Q: An arginine sits on a helix of the target, a colicin D immunity protein domain-containing protein from Companilactobacillus. How does a 93-residue minibinder meet it and the surface around it?

The target sequence is: MGAINNKYRLLETNVLLDRFLTYREVFSEHFKTMKVIERGEALRYETYSRLADNYISNVHRFIKLCEDYIEKYHLENSQLTDKLNDYLMEVIDAISCLDTDHNVIDHSKLEKSKQKIHQKELEFMNAIGLLAN

The starting binder is: GPLTPEERLKKARFEAANAVNLFFLGVAKKYFRAGVIDVDQKFDAEDKAYSELLERLEAAESEEEVERIAADIKAKFIARIGELYQEWLKKQQ

Modelled complex:
């Protein structure tokens, strides 16, 4: 297969969707952890600096997974890639709500980022759906 | 016209691949959400199961063989998740 790519591409697209949803949950948990830290309920070693590092590491892992799929199926110039890039820009930008020097959250930025991310999630999932079907 | 035996087998392989793949994605998601397995363990188990599934389905010569492969792969996947669960339990001690 060359063969595997030709016959089961739709199933691999379902895997991509599942992995996107898995990372969406990871990012959502980071936003929840920000509020836990703010309320003083966090574990002793949790800081916004450590949370930010972990968040960016997960973003890089997700990017690699998507790049591998895009390269395999030659989708570099596709609407899928455009919507992925829009989503990634908002996910990366969201970390700027953290002021790690003062250990505080810019709540206005966080909520704006969450709304933009949600909109881009829907657009990306729609683009995946068109490929799956 | 009606499907030939070859066309029925081809259709059976595709339907089994889709159904079994969705099965292990759903099972792995459950254990991931419970905190039993992490992202790397989830993806590794899924990748290995997917690769074996496609290899064996491609070699299948009958609809009956497709059904046996599907059942066997699902059982193997559950066994693998069970191993990861036992490893997680040991870490709780």
């Amino acid at each position: 297969m060359g063969a595997i790519n030709n016959k089961y591409r739709l199933l691999e697209t379902n895997v991509l969707l599942d992995r996107f949803l898995t990372y969406r949950e990871v990012f959502s948990e980071h936003f929840k952890t920000m509020k836990v830290i703010e309320r003083g309920e966090a574990l002793r070693y949790e800081t916004y600096s450590r949370l930010a590092d972990n968040y960016i590491s997960n973003v890089h892992r997700f990017i690699k997974l998507c790049e591998d799929y895009i390269e395999k199926y030659h989708l570099e110039n596709s609407q899928l890639t455009d919507k992925l890039n829009d989503y990634l820009m908002e996910v990366i930008d969201a970390i700027s709500c953290l002021d790690t020097d003062h250990n505080v959250i810019d709540h206005s930025k966080l909520e704006k980022s969450k709304q933009k991310i949600h909109q881009k999630e829907l657009e990306f999932m729609n683009a995946i759906g068109l490929l799956a079907n | 016209g009606p499907l030939t035996p070859e066309e029925r087998l081809k259709k059976a392989r595709f339907e089994a691949a889709n159904a079994v793949n969705l099965f292990f994605l759903g099972v792995a998601k459950k254990y991931f959400r419970a905190g039993v397995i992490d992202v790397d363990q989830k993806f590794d188990a899924e990748d290995k199961a997917y690769s074996e599934l496609l290899e064996r389905l491609e070699a299948a010569e009958s609809e009956e063989e497709v059904e046996r492969i599907a059942a066997d792969i699902k059982a193997k996947f559950i066994a693998r998740i069970g191993e990861l669960y036992q490893e997680w339990l040991k870490k709780q001690q």

A: That arginine, R19, lies against binder F43 and forms salt bridges with binder E46 and D47. The binder's first two helices cover a mostly helical site, stretching from target loop residues K7 and Y8 to T22, Y23, E25 and R61. All structures and binding changes here are computed predictions, not observations. Each mutant is built on, and compared with, the best design so far, called the template.

Q: Is the V39I, E46R mutant likely to gain or lose affinity?

A: Likely to lose a great deal. In the template's second helix, V39 rests on target Y23, while E46 pairs with target R19 despite lying near D18. The mutant has no reliable bound structure. An arginine at 46 could repel R19, but its effect cannot be separated from that of the bulkier isoleucine.

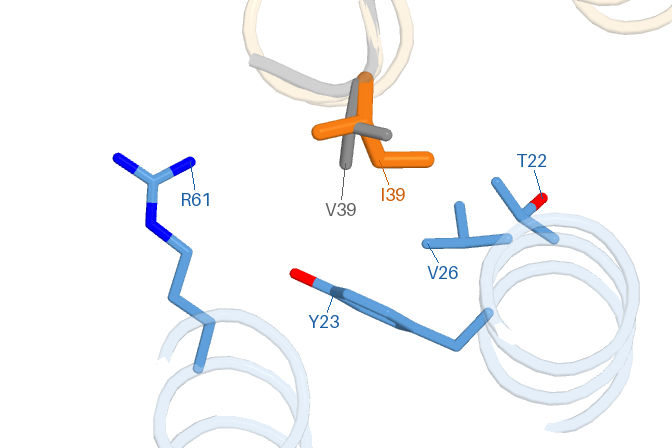
V39I laid onto the template's pose near target T22, Y23, V26 and R61, with the old side chain gray, the new one orange and target residues blue. These views use one predicted model apiece and draw its polar contacts as dashes; a bond that most other predictions lack is treated as absent in the text.

Q: In which direction do E15Q and L25M together shift affinity?

A: Downward; affinity likely drops. Both are in the binder's first helix, where position 15 makes no lasting contact before or after. L25 lies against target V15 and D18, and methionine keeps only D18. Losing the hydrophobic contact with V15 is a plausible cause.

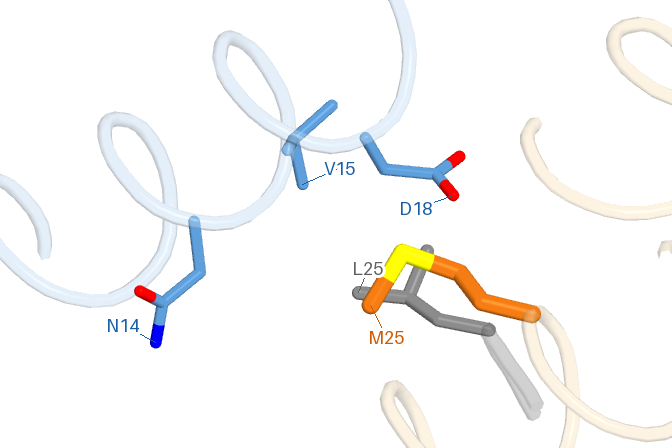
L25M beside target N14, V15 and D18.

Q: How would Y50N change engagement with the target?

A: It is predicted to strengthen it greatly, and Y50N enters the template. The second-helix tyrosine leans on target E12 and hydrogen-bonds to it, whereas asparagine only grazes target L11 and V15. Elsewhere, binder N18 gains contact with target L10, and binder L22 and L25 with target N14. The benefit may come from the first helix settling differently.

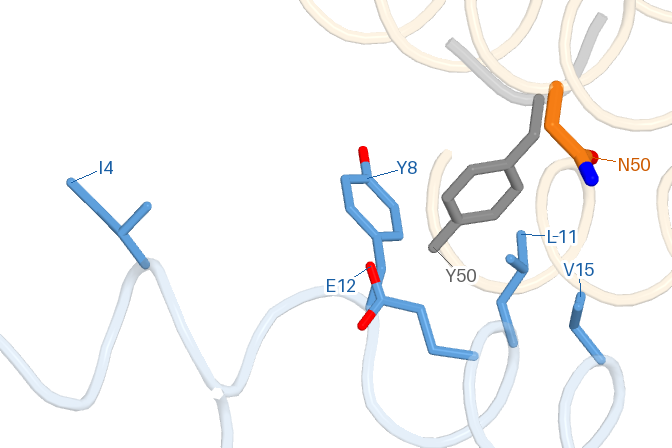
Y50N among target I4, Y8, L11, E12 and V15.

Q: Does N21I make this a weaker binder?

A: Yes, it is predicted to be weaker. Either side chain at this first-helix position meets target L11, but the neighbours shift. Binder N18 moves from target L10 to L11, L25 trades target N14 for V15, and L22 loses N14. The branched isoleucine seems to undo the arrangement that came with Y50N.

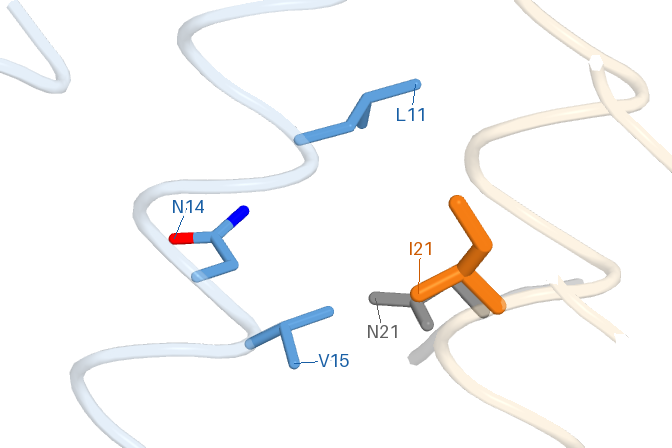
N21I next to target L11, N14 and V15.

Q: Is the F32K, F43Q mutant a stronger or weaker binder than the template?

A: Much weaker, by prediction. F32 in the first helix covers target T22 and E25, and F43 in the second covers R19, T22 and Y23. With both rings replaced by polar side chains, the binder cannot be placed with confidence. Lost aromatic packing is a likely reason, though the pair does not reveal each ring's share.

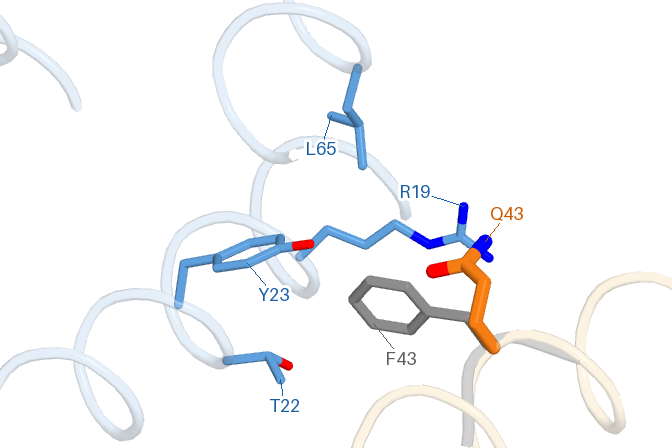
F43Q overlaid on the template's pose, with target R19, T22, Y23 and L65.

Q: Should D47L gain or lose affinity?

A: It is likely to lose heavily. D47, in the binder's second helix, forms a salt bridge with target R19, and the mutant yields no dependable complex. Leucine is similar in shape but cannot pair with a charge, which suggests that the carboxylate is what matters.

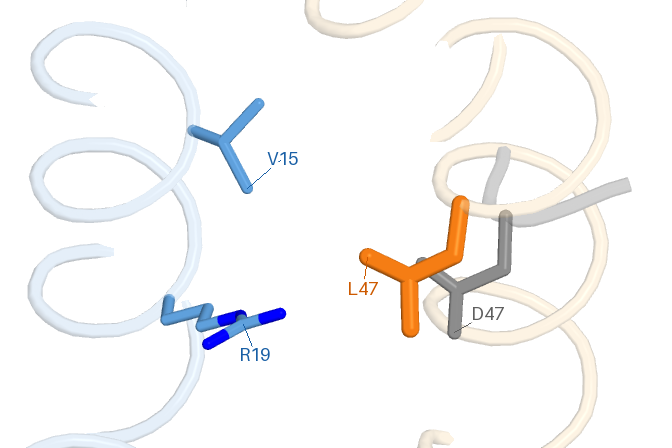
D47L facing target V15 and R19.

Q: Which way does F14V move affinity?

A: Upward; affinity likely rises, and F14V joins the template. The first-helix phenylalanine only brushes target K7 and L10, while valine sits properly against K7. A compact hydrophobic group may fit the lysine's carbon chain better than a large ring does.

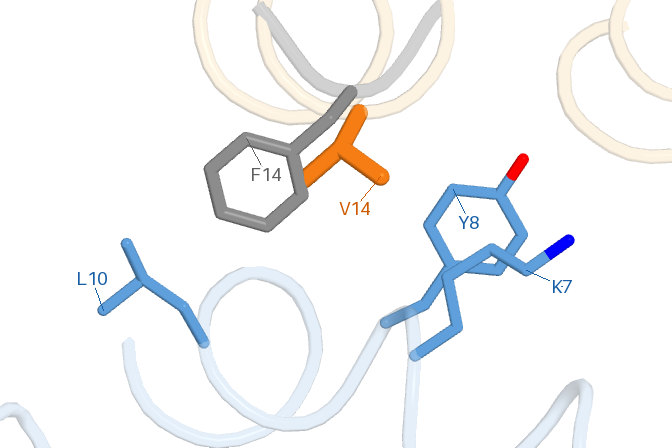
F14V near target K7, Y8 and L10.

Q: What would D40E with E83K do to engagement?

A: Predicted engagement stays about the same, so neither is kept. In the second helix, D40 forms a salt bridge with target R61, which the longer glutamate hardly touches. Position 83, in the third helix, has no stable target contact either way. The R61 bridge therefore looks dispensable.

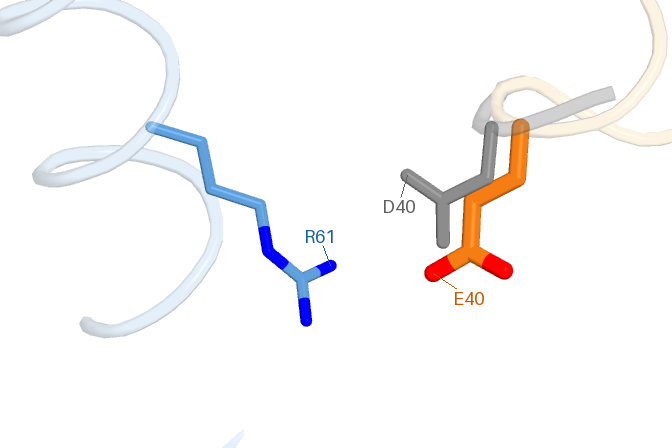
D40E opposite target R61.

Q: Does F43E weaken binding?

A: Yes, the predicted loss is severe. Binder F43 nestles among target R19, T22, Y23 and L65, with a backbone hydrogen bond to R19. The glutamate mutant has no trustworthy placement. Although an acid might pair with R19, this patch apparently needs a large nonpolar surface, which also fits the loss in the mutant carrying F43Q.

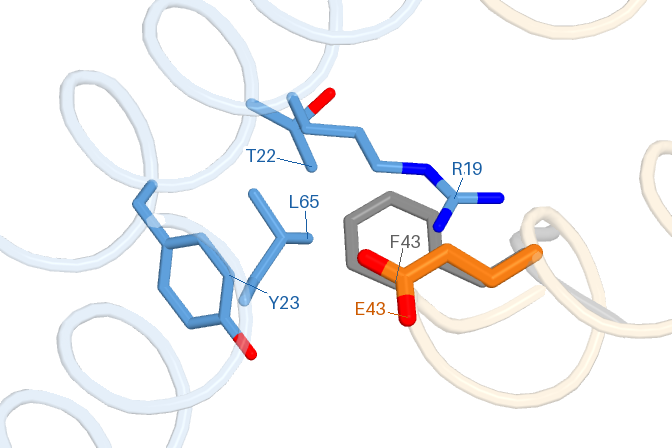
F43E superimposed on the template's pose, amid target R19, T22, Y23 and L65.

Q: Is K42I stronger or weaker than the template?

A: It is expected to be far weaker. K42 reaches from the second helix to form a salt bridge with target D18, and no convincing complex emerges with isoleucine. Removing the positive charge probably leaves D18 unpaired close to the binder's acidic E46.

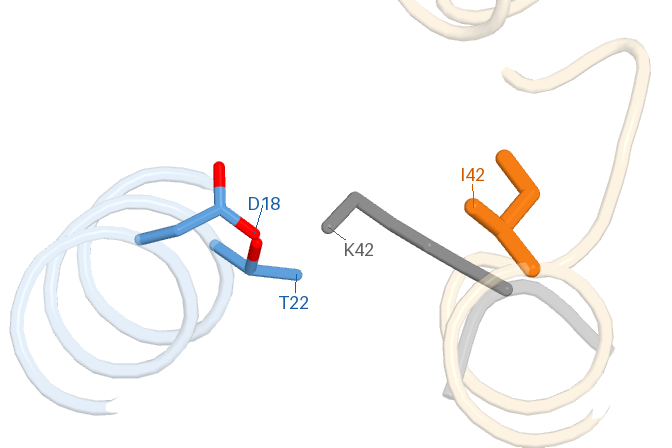
K42I laid onto the template's pose beside target D18 and T22.

Q: Is L57I likely to gain or lose affinity?

A: Likely neither; affinity probably holds, and L57 stays. This second-helix leucine skims target Y8. Isoleucine lies more fully against the ring, but the closer contact brings no evident advantage.

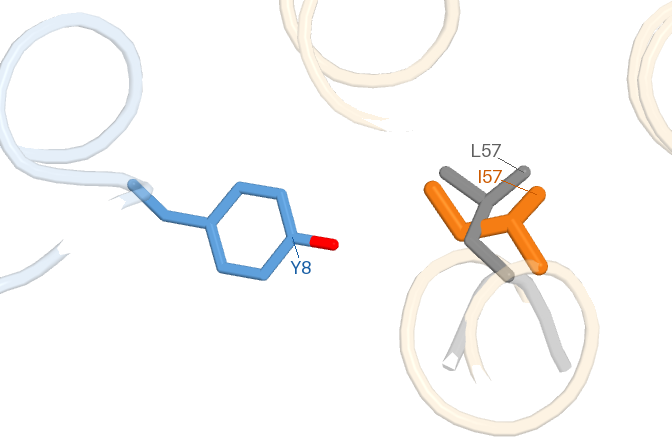
L57I alongside target Y8.

Q: In which direction does E15Q alone shift affinity?

A: Neither; affinity is likely unchanged, and the template keeps E15. Neither side chain holds a contact with the target. This points to L25M as the cause of the earlier loss with that pair, although the template has changed since.

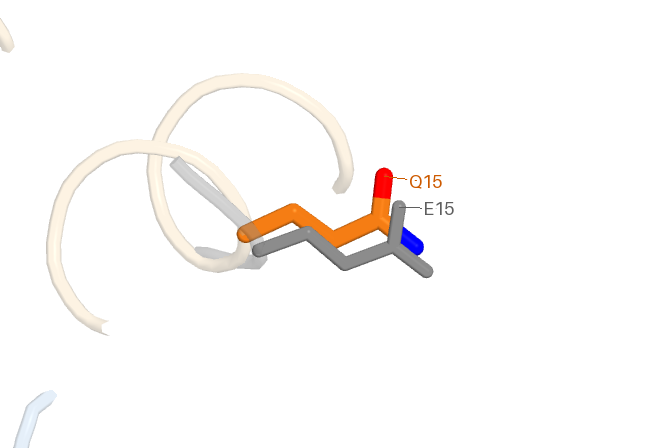
E15Q on the binder, with no target residue near enough to draw.

Q: How would E58K alter engagement?

A: It is predicted to weaken it sharply. E58, in the second helix, holds the target's loop through a salt bridge to K7, along with a hydrogen bond and packing against Y8. Lysine maintains none of these, and its charge probably repels K7.

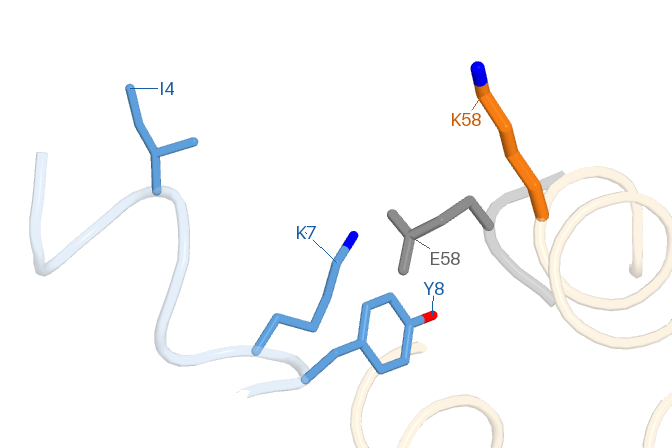
E58K near target I4, K7 and Y8.

Q: Do A17D and L22N together make a weaker binder?

A: Yes, a far weaker one in the prediction. In the first helix, A17 sits against target Y8 and L22 against target N14, while the mutant's binding position is uncertain. Pressing a charge against the tyrosine ring could be costly, as could losing the leucine's packing, and either or both may be responsible.

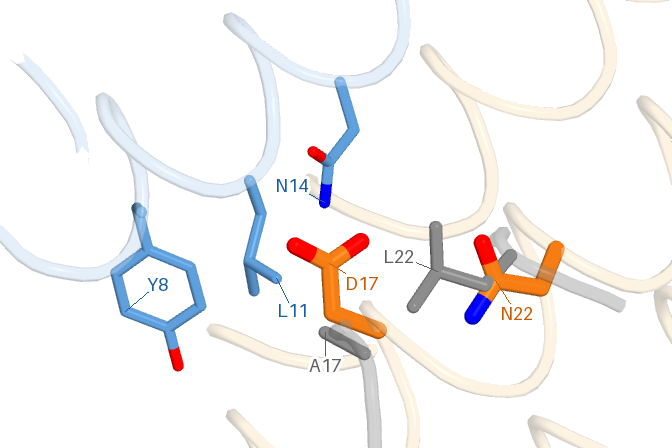
A17D and L22N with target Y8, L11 and N14.

Q: Is E67I a stronger or weaker binder than the template?

A: Neither; it is predicted to be about on par and is not kept. Position 67 lies in the binder's third helix and makes no persistent target contact as glutamate or isoleucine, which presumably explains the indifference.

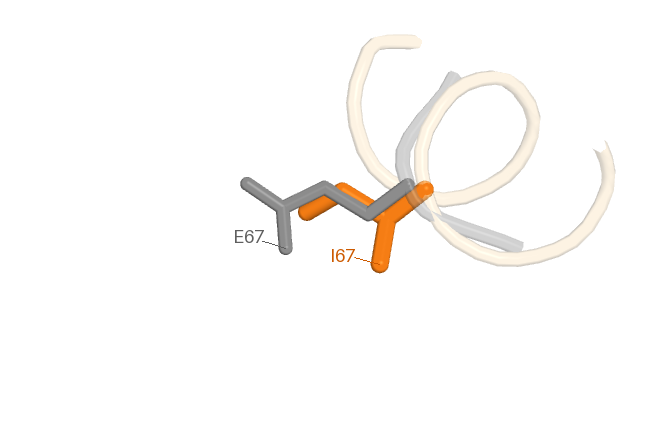
E67I on the binder, with no target residue within drawing range.

Q: Is the K29M, N50R mutant likely to gain or lose affinity?

A: Likely to gain, and both mutations enter the template. First-helix K29 only grazes target D18, whereas methionine lies across L21 and T22. Arginine at 50 turns light contact with target L11 and V15 into real packing, though it brings a positive charge near R19. Binder V39 also gains target T22, while E58 stops packing against target Y8. Either new side chain could supply the benefit through its nonpolar length.

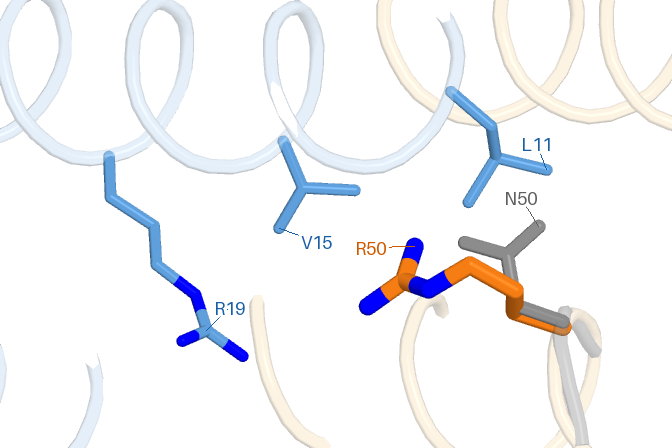
N50R beside target L11, V15 and R19.

Q: Which way does R50Y shift affinity?

A: Neither way; affinity likely holds, so R50 remains. Tyrosine keeps target L11 and V15, adds packing and a hydrogen bond with E12, and binder E58 again rests on target Y8. Arginine is thus not essential, which hints that M29 drove the previous gain. Tyrosine is not inherently unsuitable either, despite Y50N: here it reaches L11 and V15, unlike in the starting binder, so its value seems to depend on its surroundings.

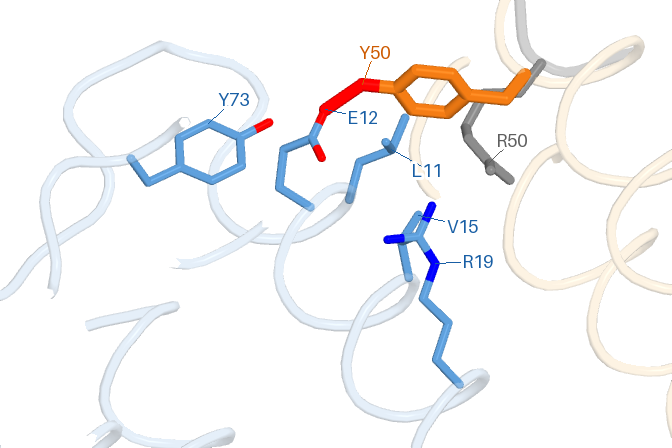
R50Y among target L11, E12, V15, R19 and Y73.

Q: How would F32Y with R50W change engagement?

A: They are predicted to weaken it greatly. Tyrosine at 32 retains the contacts with target T22 and E25. Tryptophan at 50 keeps target L11 but exchanges V15 for E12. Binder A17 and N18 now press on L11, N18 loses its hydrogen bond to the L11 backbone, and binder R13 approaches the like-charged target K7. The bulky indole may displace the first helix, but the added hydroxyl at 32 cannot be ruled out.

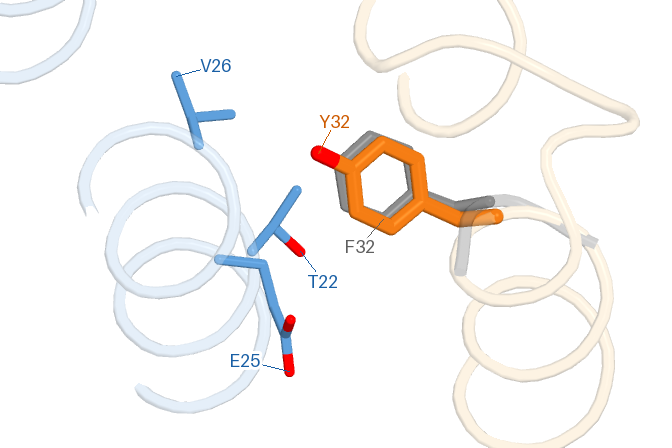
F32Y next to target T22, E25 and V26.

Q: Which design comes out best overall?

A: The one carrying F14V, K29M and Y50R relative to the start. It is predicted to bind far better than the starting binder, and its interface is modelled with confidence.

Its sequence is: GPLTPEERLKKARVEAANAVNLFFLGVAMKYFRAGVIDVDQKFDAEDKARSELLERLEAAESEEEVERIAADIKAKFIARIGELYQEWLKKQQ

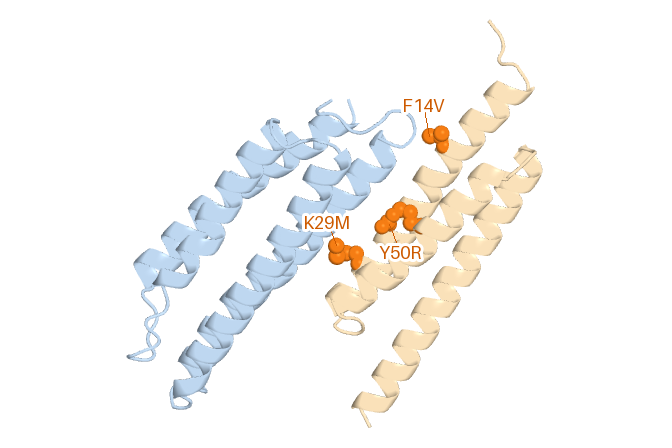
The whole final complex, with the target pale blue, the binder pale orange and side chains that differ from the start as orange spheres.

Q: What does this target want from a binder?

A: The predictions favor complementary charges along the binder's second helix: lysine at 42 for target D18, and acids at 47 for R19 and at 58 for K7 and Y8. They also favor phenylalanine at 43, against target R19, T22, Y23 and L65. A single mutation at each of these positions causes a large predicted loss, whereas the bridge to target R61 seems to matter little.

On the first helix, they favor a compact valine at 14 against target K7, and asparagine over isoleucine at 21 against L11. Paired mutations give less direct support for a small residue at 17, leucines at 22 and 25, methionine at 29 and phenylalanine at 32. Binder position 50, facing target L11 and V15, accepts asparagine, arginine or tyrosine depending on context, while tryptophan is suspect.

The changes to avoid are hydrophobic replacements at binder 42 or 47, a positive charge at 58 and possibly 46, and a polar or charged group in place of the ring at 43. Mutations away from the interface, at 15, 67 or 83, are expected to do little.